# Mutating a nanobody against a CheW-like domain

The starting design was a 119-residue nanobody set against a CheW-like domain-containing protein from Priestia koreensis, and it sat on the target mainly through CDR2 and CDR3. Nothing was measured in the lab; every structure and outcome here is a computed prediction.

Target sequence: MLVNKSVIVKVGEEEFAIQVDYVISIERMQPYRRFPGPEGLLKGMMQVRGEVIPIMSLANYFGERHDKEEQEQRIVVIEYHHKVIGVIVDEATDVVTIEPTNVQKIQEMETVKLGERMIILLDVPSIINKAILS

Starting nanobody: QVQLVESGGGLVQAGGSLRLSCAASGIISSIVVMGWYRQAPGKERELVAGIIIDFGSTYYADSVKGRFTISRDNAKNTVYLQMNSLKPEDTAVYYCAAKLRTSIDTDYWGQGTQVTVSS

Predicted complex (target, then binder):
């Protein structure tokens, strides 16, 4: 049986699960070079552990607002098919195991209920592909 | 060691269009962003537009949004700046720039190409 561990992150009032297989690191917010006119999902570039990577706001992707001041935010560095991106979140709270059989689809999003928490499973391939198109 | 060569500048009447090209050569696999900057006489060099190579995502200065379009040839190491609805205030030397994966603080620059927009 394949056990899926995920990092739980918070953006505003919403919780998201990011499969650890996609996660390179979790970093504290640091200064980054911002793009002018944030029309796309990508906000700028940050140098993380010697590599310059693009940074995106998960809040912007879902149309949410951040609850935390920027200096209190976290960067979750994810990778898919050799594309690396840093994702801005308000918090990275815990690591949980999500059984595939507990996943249900609500409003075109895969979700799981853990106790009273409704957690949205982040579709990393789609996010990275949409960042490419933005 | 990246070399950038711009072309396509010139004189154009207000309301006209120009297309700039920037060809990159050398160790191009380390380029993460290519873009265009401009510098008018007596002014600081300013960002115009950029494209993130691996993602294709683009960004623009407010002063050029809706008028300028940055793009790249998928098969080549060339980026373009399509400049439409040109205004006299767009008059400047336009520089191609590249940012490498290894340093956020260092850019490589082309020699620049003059764009002059007459009223």
């Amino acid at each position: 049986m394949l056990v899926n561990k995920s990092v739980i992150v918070k953006v505003g009032e919403e919780e998201f699960a990011i499969q650890v297989d996609y996660v390179i690191s979790i970093e504290r917010m640091q200064p980054y070079r911002r793009f002018p006119g944030p029309e796309g999902l990508l906000k700028g570039m940050m140098q993380v552990r010697g590599e310059v990577i693009p940074i995106m706001s998960l809040a912007n992707y879902f149309g949410e607002r951040h609850d935390k001041e920027e200096q209190e935010q976290r960067i979750v560095v994810i990778e898919y098919h050799h594309k690396v991106i840093g994702v801005i979140v308000d918090e990275a709270t815990d690591v949980v195991t999500i059984e595939p059989t507990n996943v249900q689809k609500i409003q075109e999003m895969e979700t799981v209920k853990l106790g009273e928490r409704m957690i949205i499973l982040l579709d990393v391939p789609s996010i990275i592909n949409k960042a490419i198109l933005s | 060691q990246v070399q950038l060569v711009e072309s396509g500048g010139g004189l154009v009447q207000a309301g006209g269009s120009l297309r700039l090209s920037c060809a990159a050569s050398g160790i191009i696999s380390s380029i993460v962003v290519m873009g265009w900057y401009r510098q008018a006489p007596g002014k600081e060099r300013e960002l115009v537009a950029g494209i993130i190579i691996d993602f294709g995502s683009t960004y623009y200065a407010d002063s050029v949004k809706g008028r300028f379009t940055i793009s790249r040839d998928n098969a080549k190491n060339t980026v373009y700046l399509q400049m439409n609805s040109l205004k006299p205030e767009d008059t400047a030397v336009y520089y191609c720039a590249a940012k490498l994966r290894t340093s956020i603080d260092t850019d490589y620059w082309g020699q620049g190409t003059q764009v002059t927009v007459s009223s």

Numbering runs sequentially along each chain, with no antibody scheme. In CDR2, F55 lay among target L42, P54, K83, I85, A131 and I132, while I52 and Y59 met target F35. CDR1 rested on target M45. In CDR3, R101 paired its backbone with target V52, I104 lay across target R33 and M45 to Q47, and D105 formed a salt bridge with that arginine.

## Step 1: D54E/T102R/T106F

Binder D54 and T102 made backbone hydrogen bonds to target K83 and Q47, respectively, while T106 had no steady contact. The predicted verdict was destabilizing for binding, and the start remained the current lead. The variant had no reliable placement, so no single mutation could be blamed.

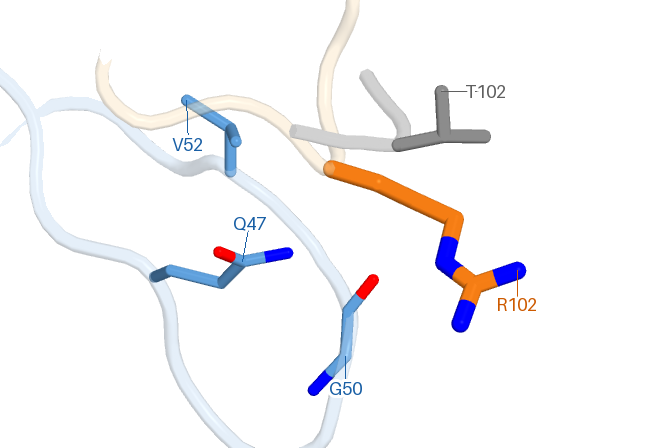
T102R overlaid on the earlier pose near target Q47, G50 and V52, with the old side chain gray, the new one orange and the target blue. Each close-up shows one of several predicted models, with close polar atoms joined by dashes; the text goes by what most predictions agree on, which may be fewer bonds.

## Step 2: S57T/T58S/I104N

Binder S57 hydrogen-bonded to target S134 and the A131 backbone, T58 grazed S134, and I104 covered target R33, M45, M46 and Q47. With these mutations the modelled hold loosened, and they were dropped. No dependable pose emerged. A polar amide replacing the well-packed isoleucine was a plausible cause, though not an isolated one.

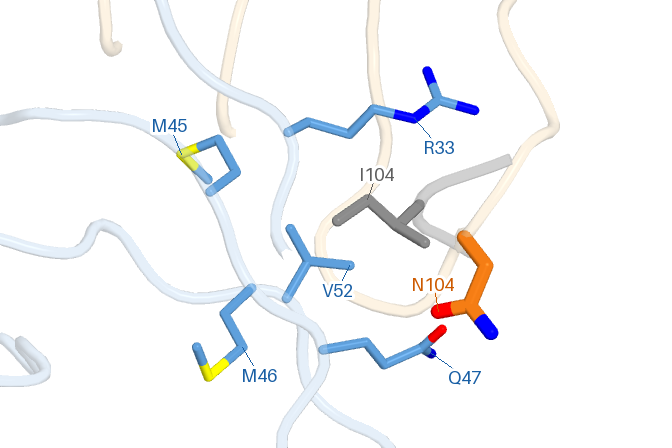
I104N overlaid on the earlier pose beside target R33, M45, M46 and Q47.

## Step 3: I52V/G56N/Y59F

Binder I52 touched target F35 and L42, G56 skimmed I132, and Y59 lay against F35 and P36. With all three mutations installed, the nanobody was predicted to be a superior binder and became the current lead.

The new valine kept both contacts and added target P54, F59 kept the tyrosine's partners, and N56 stayed peripheral. Binder S57 traded its bond to target A131 for contact with L42, and K99 gained target M45 as V32 lost it. CDR2 may have settled better on this nonpolar surface, but the credit belonged to the set.

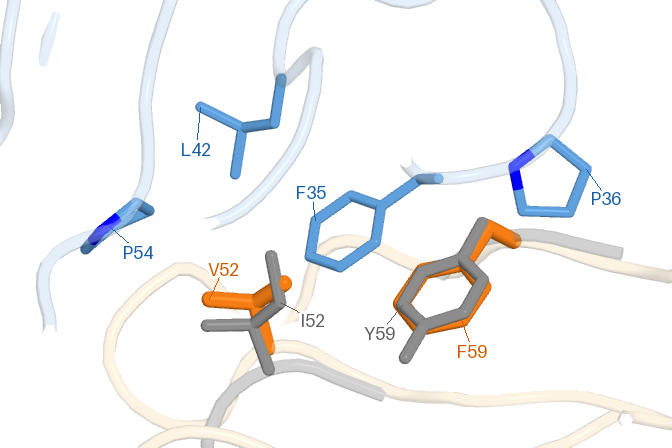
I52V and Y59F with target F35, P36, L42 and P54.

## Step 4: V32F

Binder V32 now only brushed target M45, V52 and P54. The short version for V32F was likely much worse binding, and it was discarded. No convincing pose remained, suggesting that the gap beside the valine was too small for a ring.

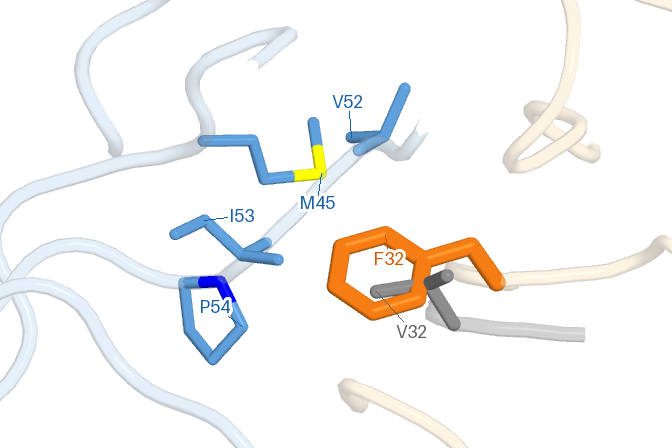
V32F beside target M45, V52, I53 and P54.

## Step 5: V33P/V52D/T102I

Binder V33 rested on target M45, binder V52 met target F35, L42 and P54, and T102 made its backbone bond to Q47. The computed verdict was strongly destabilizing, so the current lead stood. The variant could not be placed with confidence. Burying an aspartate among nonpolar groups could explain that, as could a proline distorting the backbone.

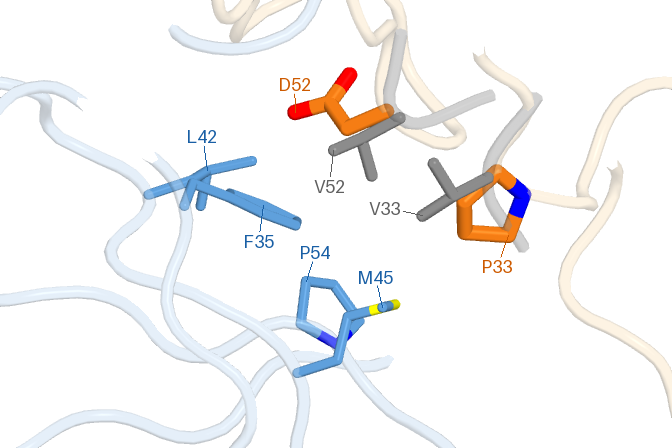
V52D and V33P overlaid on the earlier pose near target F35, L42, M45 and P54.

## Step 6: F55E

Binder F55 nestled among target L42, P54, I85, I128 and A131 and shared a backbone hydrogen bond with I132. With F55E the predicted hold loosened sharply, and the mutation was dropped. No credible pose was found, probably because a carboxylate would shed its water in this hydrophobic pocket and get little in return.

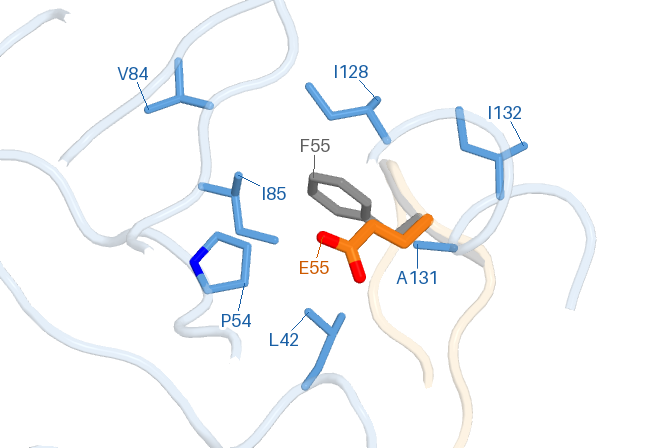
F55E overlaid on the earlier pose among target L42, P54, I85, I128, A131 and I132.

## Step 7: K99Y/R101V/I104V

Binder K99 touched target M45 and lay near the like-charged R33. R101 met target E51 and the V52 backbone, and I104 still spanned R33 and M45 to Q47. With these mutations installed, the model gave a far inferior binder, which was set aside. Without a trustworthy pose, I could only suspect that the two valines left CDR3 too little contact surface.

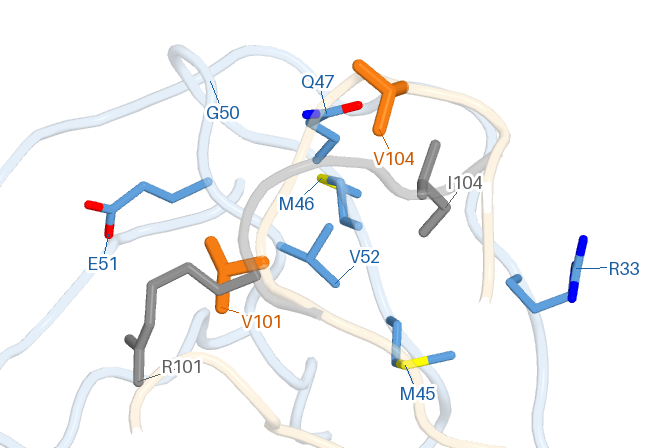
I104V and R101V overlaid on the earlier pose near target R33, M45, Q47, E51 and V52.

## Step 8: D54R/N56G/F59W

Binder D54 grazed target K83 and I132, N56 grazed I132 and S134, and F59 lay on F35 and P36. Much worse binding was the likely result, and the current lead was kept. The variant found no settled position. Arginine might have been repelled by target K83, or tryptophan might have been too large; glycine had already been accommodated at binder position 56.

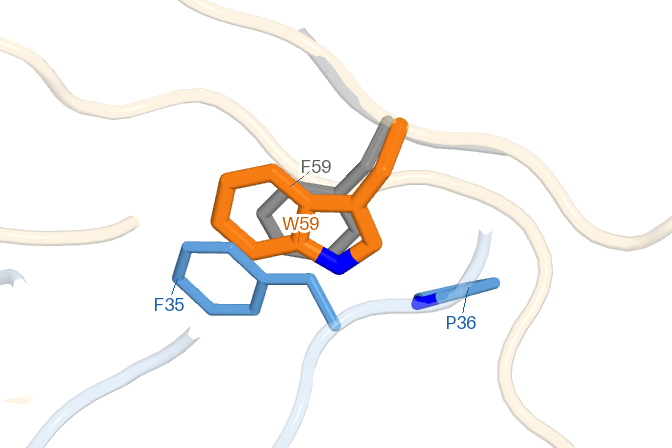
F59W overlaid on the earlier pose against target F35 and P36.

## Step 9: K99I

Binder K99 still touched target M45, with its positive charge close to target R33. The predicted verdict on K99I was stabilizing, and it became the current lead.

The isoleucine packed against target R33, which also gained a hydrogen bond from framework Y37. Binder V32 closed onto target M45 and V52, although CDR2 gave up some contact with target L42 and P54. Most likely, removing the repulsion let the arginine settle against the nanobody.

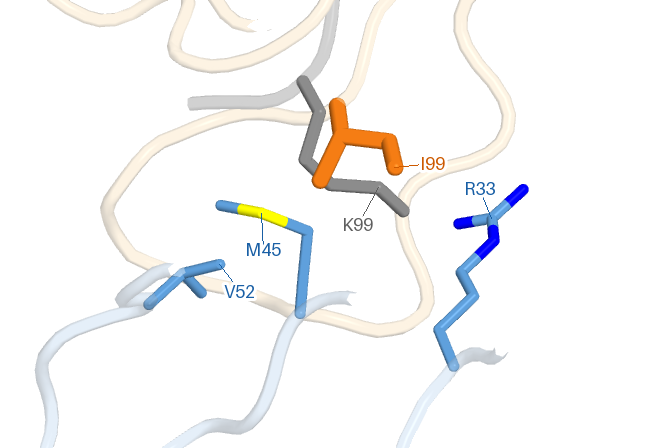
K99I with target R33, M45 and V52.

## Step 10: S57N

Binder S57 was again hydrogen-bonded to the backbone of target A131. With S57N the modelled hold was essentially unchanged, and serine stayed. The asparagine touched target L42 and bonded to S134, while binder R101 gained a salt bridge to target E51. Apparently one small polar arrangement served as well as another.

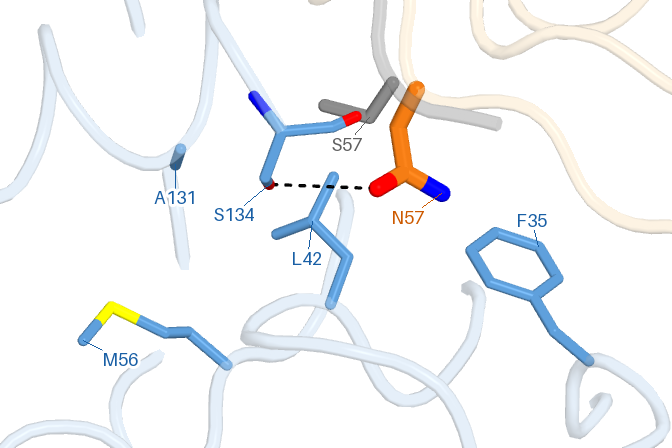
S57N near target F35, L42, A131 and S134.

## Step 11: V33I/D54Y/I104V

Binder V33 touched target M45, and D54 had its backbone bond to K83. I104 lay on target R33, M45 to Q47 and V52, with backbone bonds to R33 and Q47. Carrying these mutations, the nanobody was predicted to be a far inferior binder and went no further.

I33 added target F35, Y54 leaned on target K83 as F55 left it, and V104 lost only target M46. Such modest shifts did not explain so large a drop.

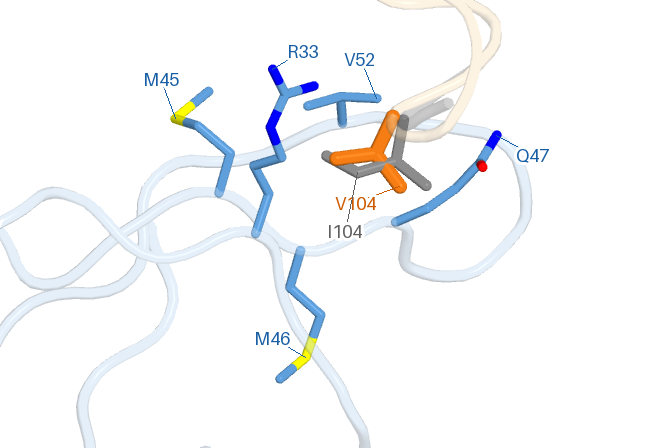
I104V with target R33, M45, M46, Q47 and V52.

## Step 12: F55L/L100R/T102Q

Binder F55 contacted target P54, K83, I85, A131 and I132, L100 brushed target V52, and T102 made its backbone bond to Q47. In short, binding was likely unchanged, and the current lead stayed. L55 kept all those partners except target K83, R100 remained marginal, and Q102 preserved the bond. Leucine seemed to supply enough nonpolar bulk for the pocket.

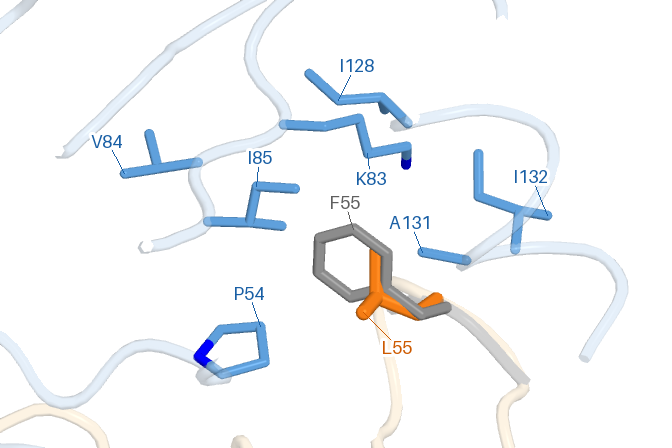
F55L among target P54, K83, I85, A131 and I132.

## Step 13: T102S

Binder T102 engaged target Q47 through a backbone hydrogen bond. The computed verdict on T102S was neutral, and it was not carried forward here. Serine made the same bond, so the threonine's methyl group probably contributed little.

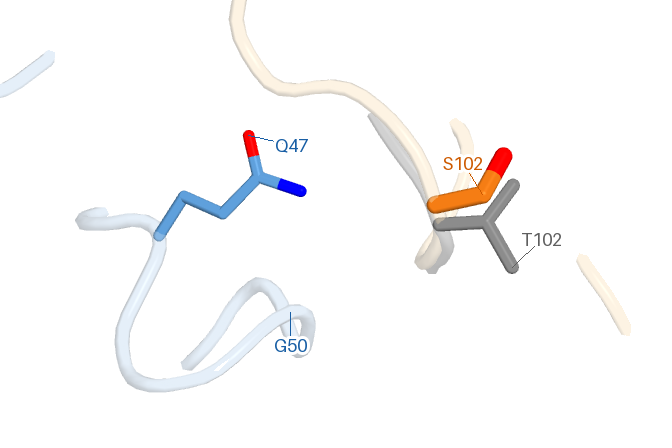
T102S beside target Q47 and G50.

## Step 14: D54E

Binder D54 had a backbone hydrogen bond to target K83. With D54E the predicted hold stayed about the same, and aspartate was retained. Glutamate only skimmed target H82 and K83, so the bond looked dispensable. This also made D54E a less likely culprit in step 1, albeit on a different background.

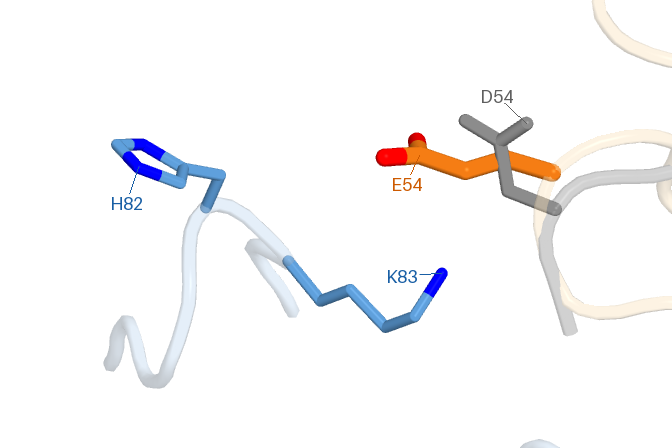
D54E near target H82 and K83.

## Step 15: F55L

Binder F55 sat against target P54, K83, I85, A131 and I132. With F55L alone installed, the model gave an equivalent binder, and phenylalanine stayed. Leucine lost target K83 and A131 but held the other three. Set beside F55E, this suggested that hydrophobicity mattered here more than aromaticity.

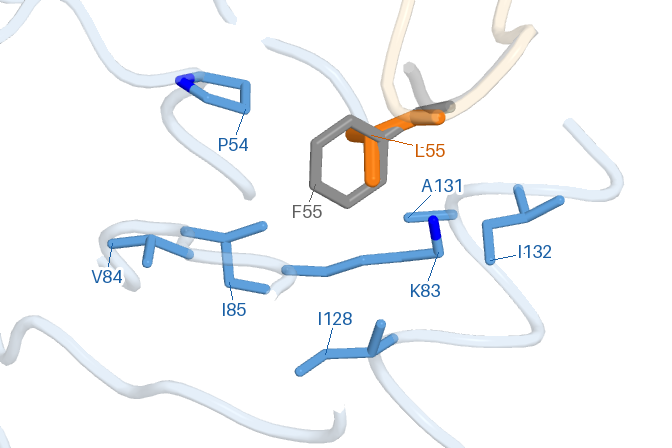
F55L with target P54, K83, I85, A131 and I132.

## Step 16: F55L/T58D/T106Y

Binder F55 occupied the same pocket, T58 grazed target S134, and T106 made no lasting contact. The short version was likely worse binding, so the set was dropped.

L55 kept only target P54 and I132, and binder I104 lost its backbone bond to target Q47. Neither D58 nor Y106 gained a partner. Since F55L alone was neutral, the cost probably came from those two or from the combination.

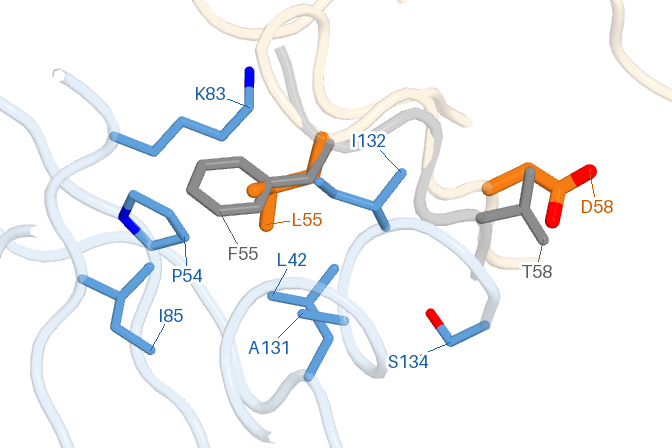
F55L and T58D near target P54, K83, I85, I132 and S134.

## Step 17: V33Y/S57M/R101L

Binder V33 touched target M45, S57 bonded to the A131 backbone, and R101 met target E51 and the V52 backbone. The predicted verdict was strongly destabilizing, and the current lead stood.

The nanobody adopted a different pose, with Y33 on target F35 and P36, M57 on P54, K83 and I132, and L101 on Q47. The larger side chains at 33 and 57 may not have fitted the original arrangement, though the three effects could not be separated.

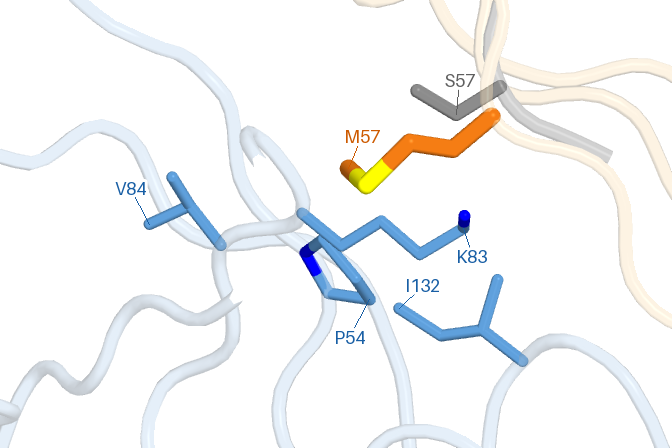
S57M near target P54, K83, V84 and I132, with the old binder overlaid on the new pose.

## Step 18: M34I/T102S/D107E

Binder M34 and D107 had no steady target contact, while T102 made its backbone bond to target Q47. With these mutations the modelled hold tightened, and the variant became the current lead.

E107 formed a salt bridge with target R33, S102 kept the bond, and I34 stayed off the target. Binder F55 regained target L42, F59 and A61 met P36, and I104 lost target V52. T102S alone had been neutral, so the longer reach of glutamate was an appealing explanation, but an indirect effect of M34I could not be excluded.

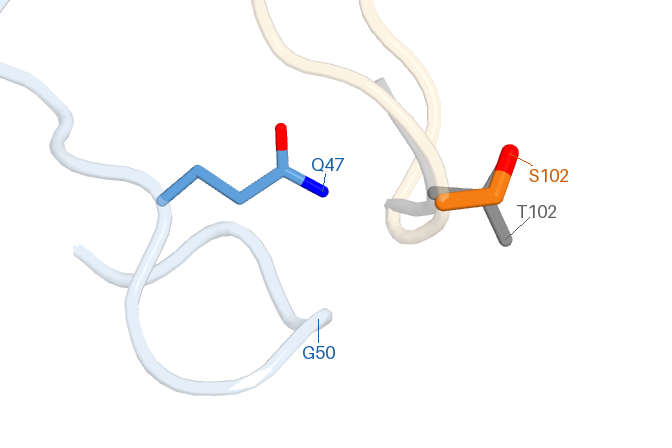
T102S next to target Q47 and G50.

## The final design

The best design carried M34I/I52V/G56N/Y59F/K99I/T102S/D107E. It was predicted to bind far better than the start, although the modelled interface was only moderately confident.

Final nanobody: QVQLVESGGGLVQAGGSLRLSCAASGIISSIVVIGWYRQAPGKERELVAGIVIDFNSTFYADSVKGRFTISRDNAKNTVYLQMNSLKPEDTAVYYCAAILRSSIDTEYWGQGTQVTVSS

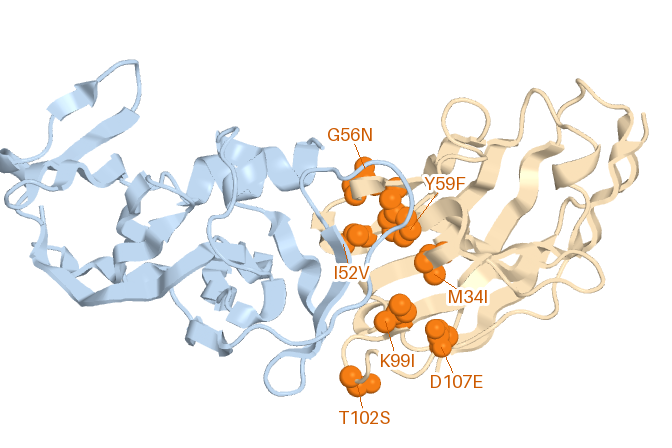
The final complex, with the target pale blue, the binder pale orange and the side chains that differ from the start as orange spheres.

## What this target wants from a binder

The predictions favored a hydrophobic side chain at binder 55, phenylalanine or leucine, in the pocket around target P54, I85 and I132. They also favored valines at binder 32, 33 and 52 over target M45 and its nonpolar neighbors, with F59 on target F35 and P36.

Around target R33, the preferred arrangement was an uncharged I99, a hydrogen bond from Y37 and an acidic E107. Binder R101 and I104 supplied packing and backbone bonds near target E51 and Q47. Every variant replacing either fared worse, though always alongside other mutations. Binder 54, 57 and 102 tolerated conservative polar swaps.

The clearest things to avoid, each supported by a single-mutation prediction, were a bulky ring at binder 32, an acid at 55, and a lysine at 99 beside the target's arginine.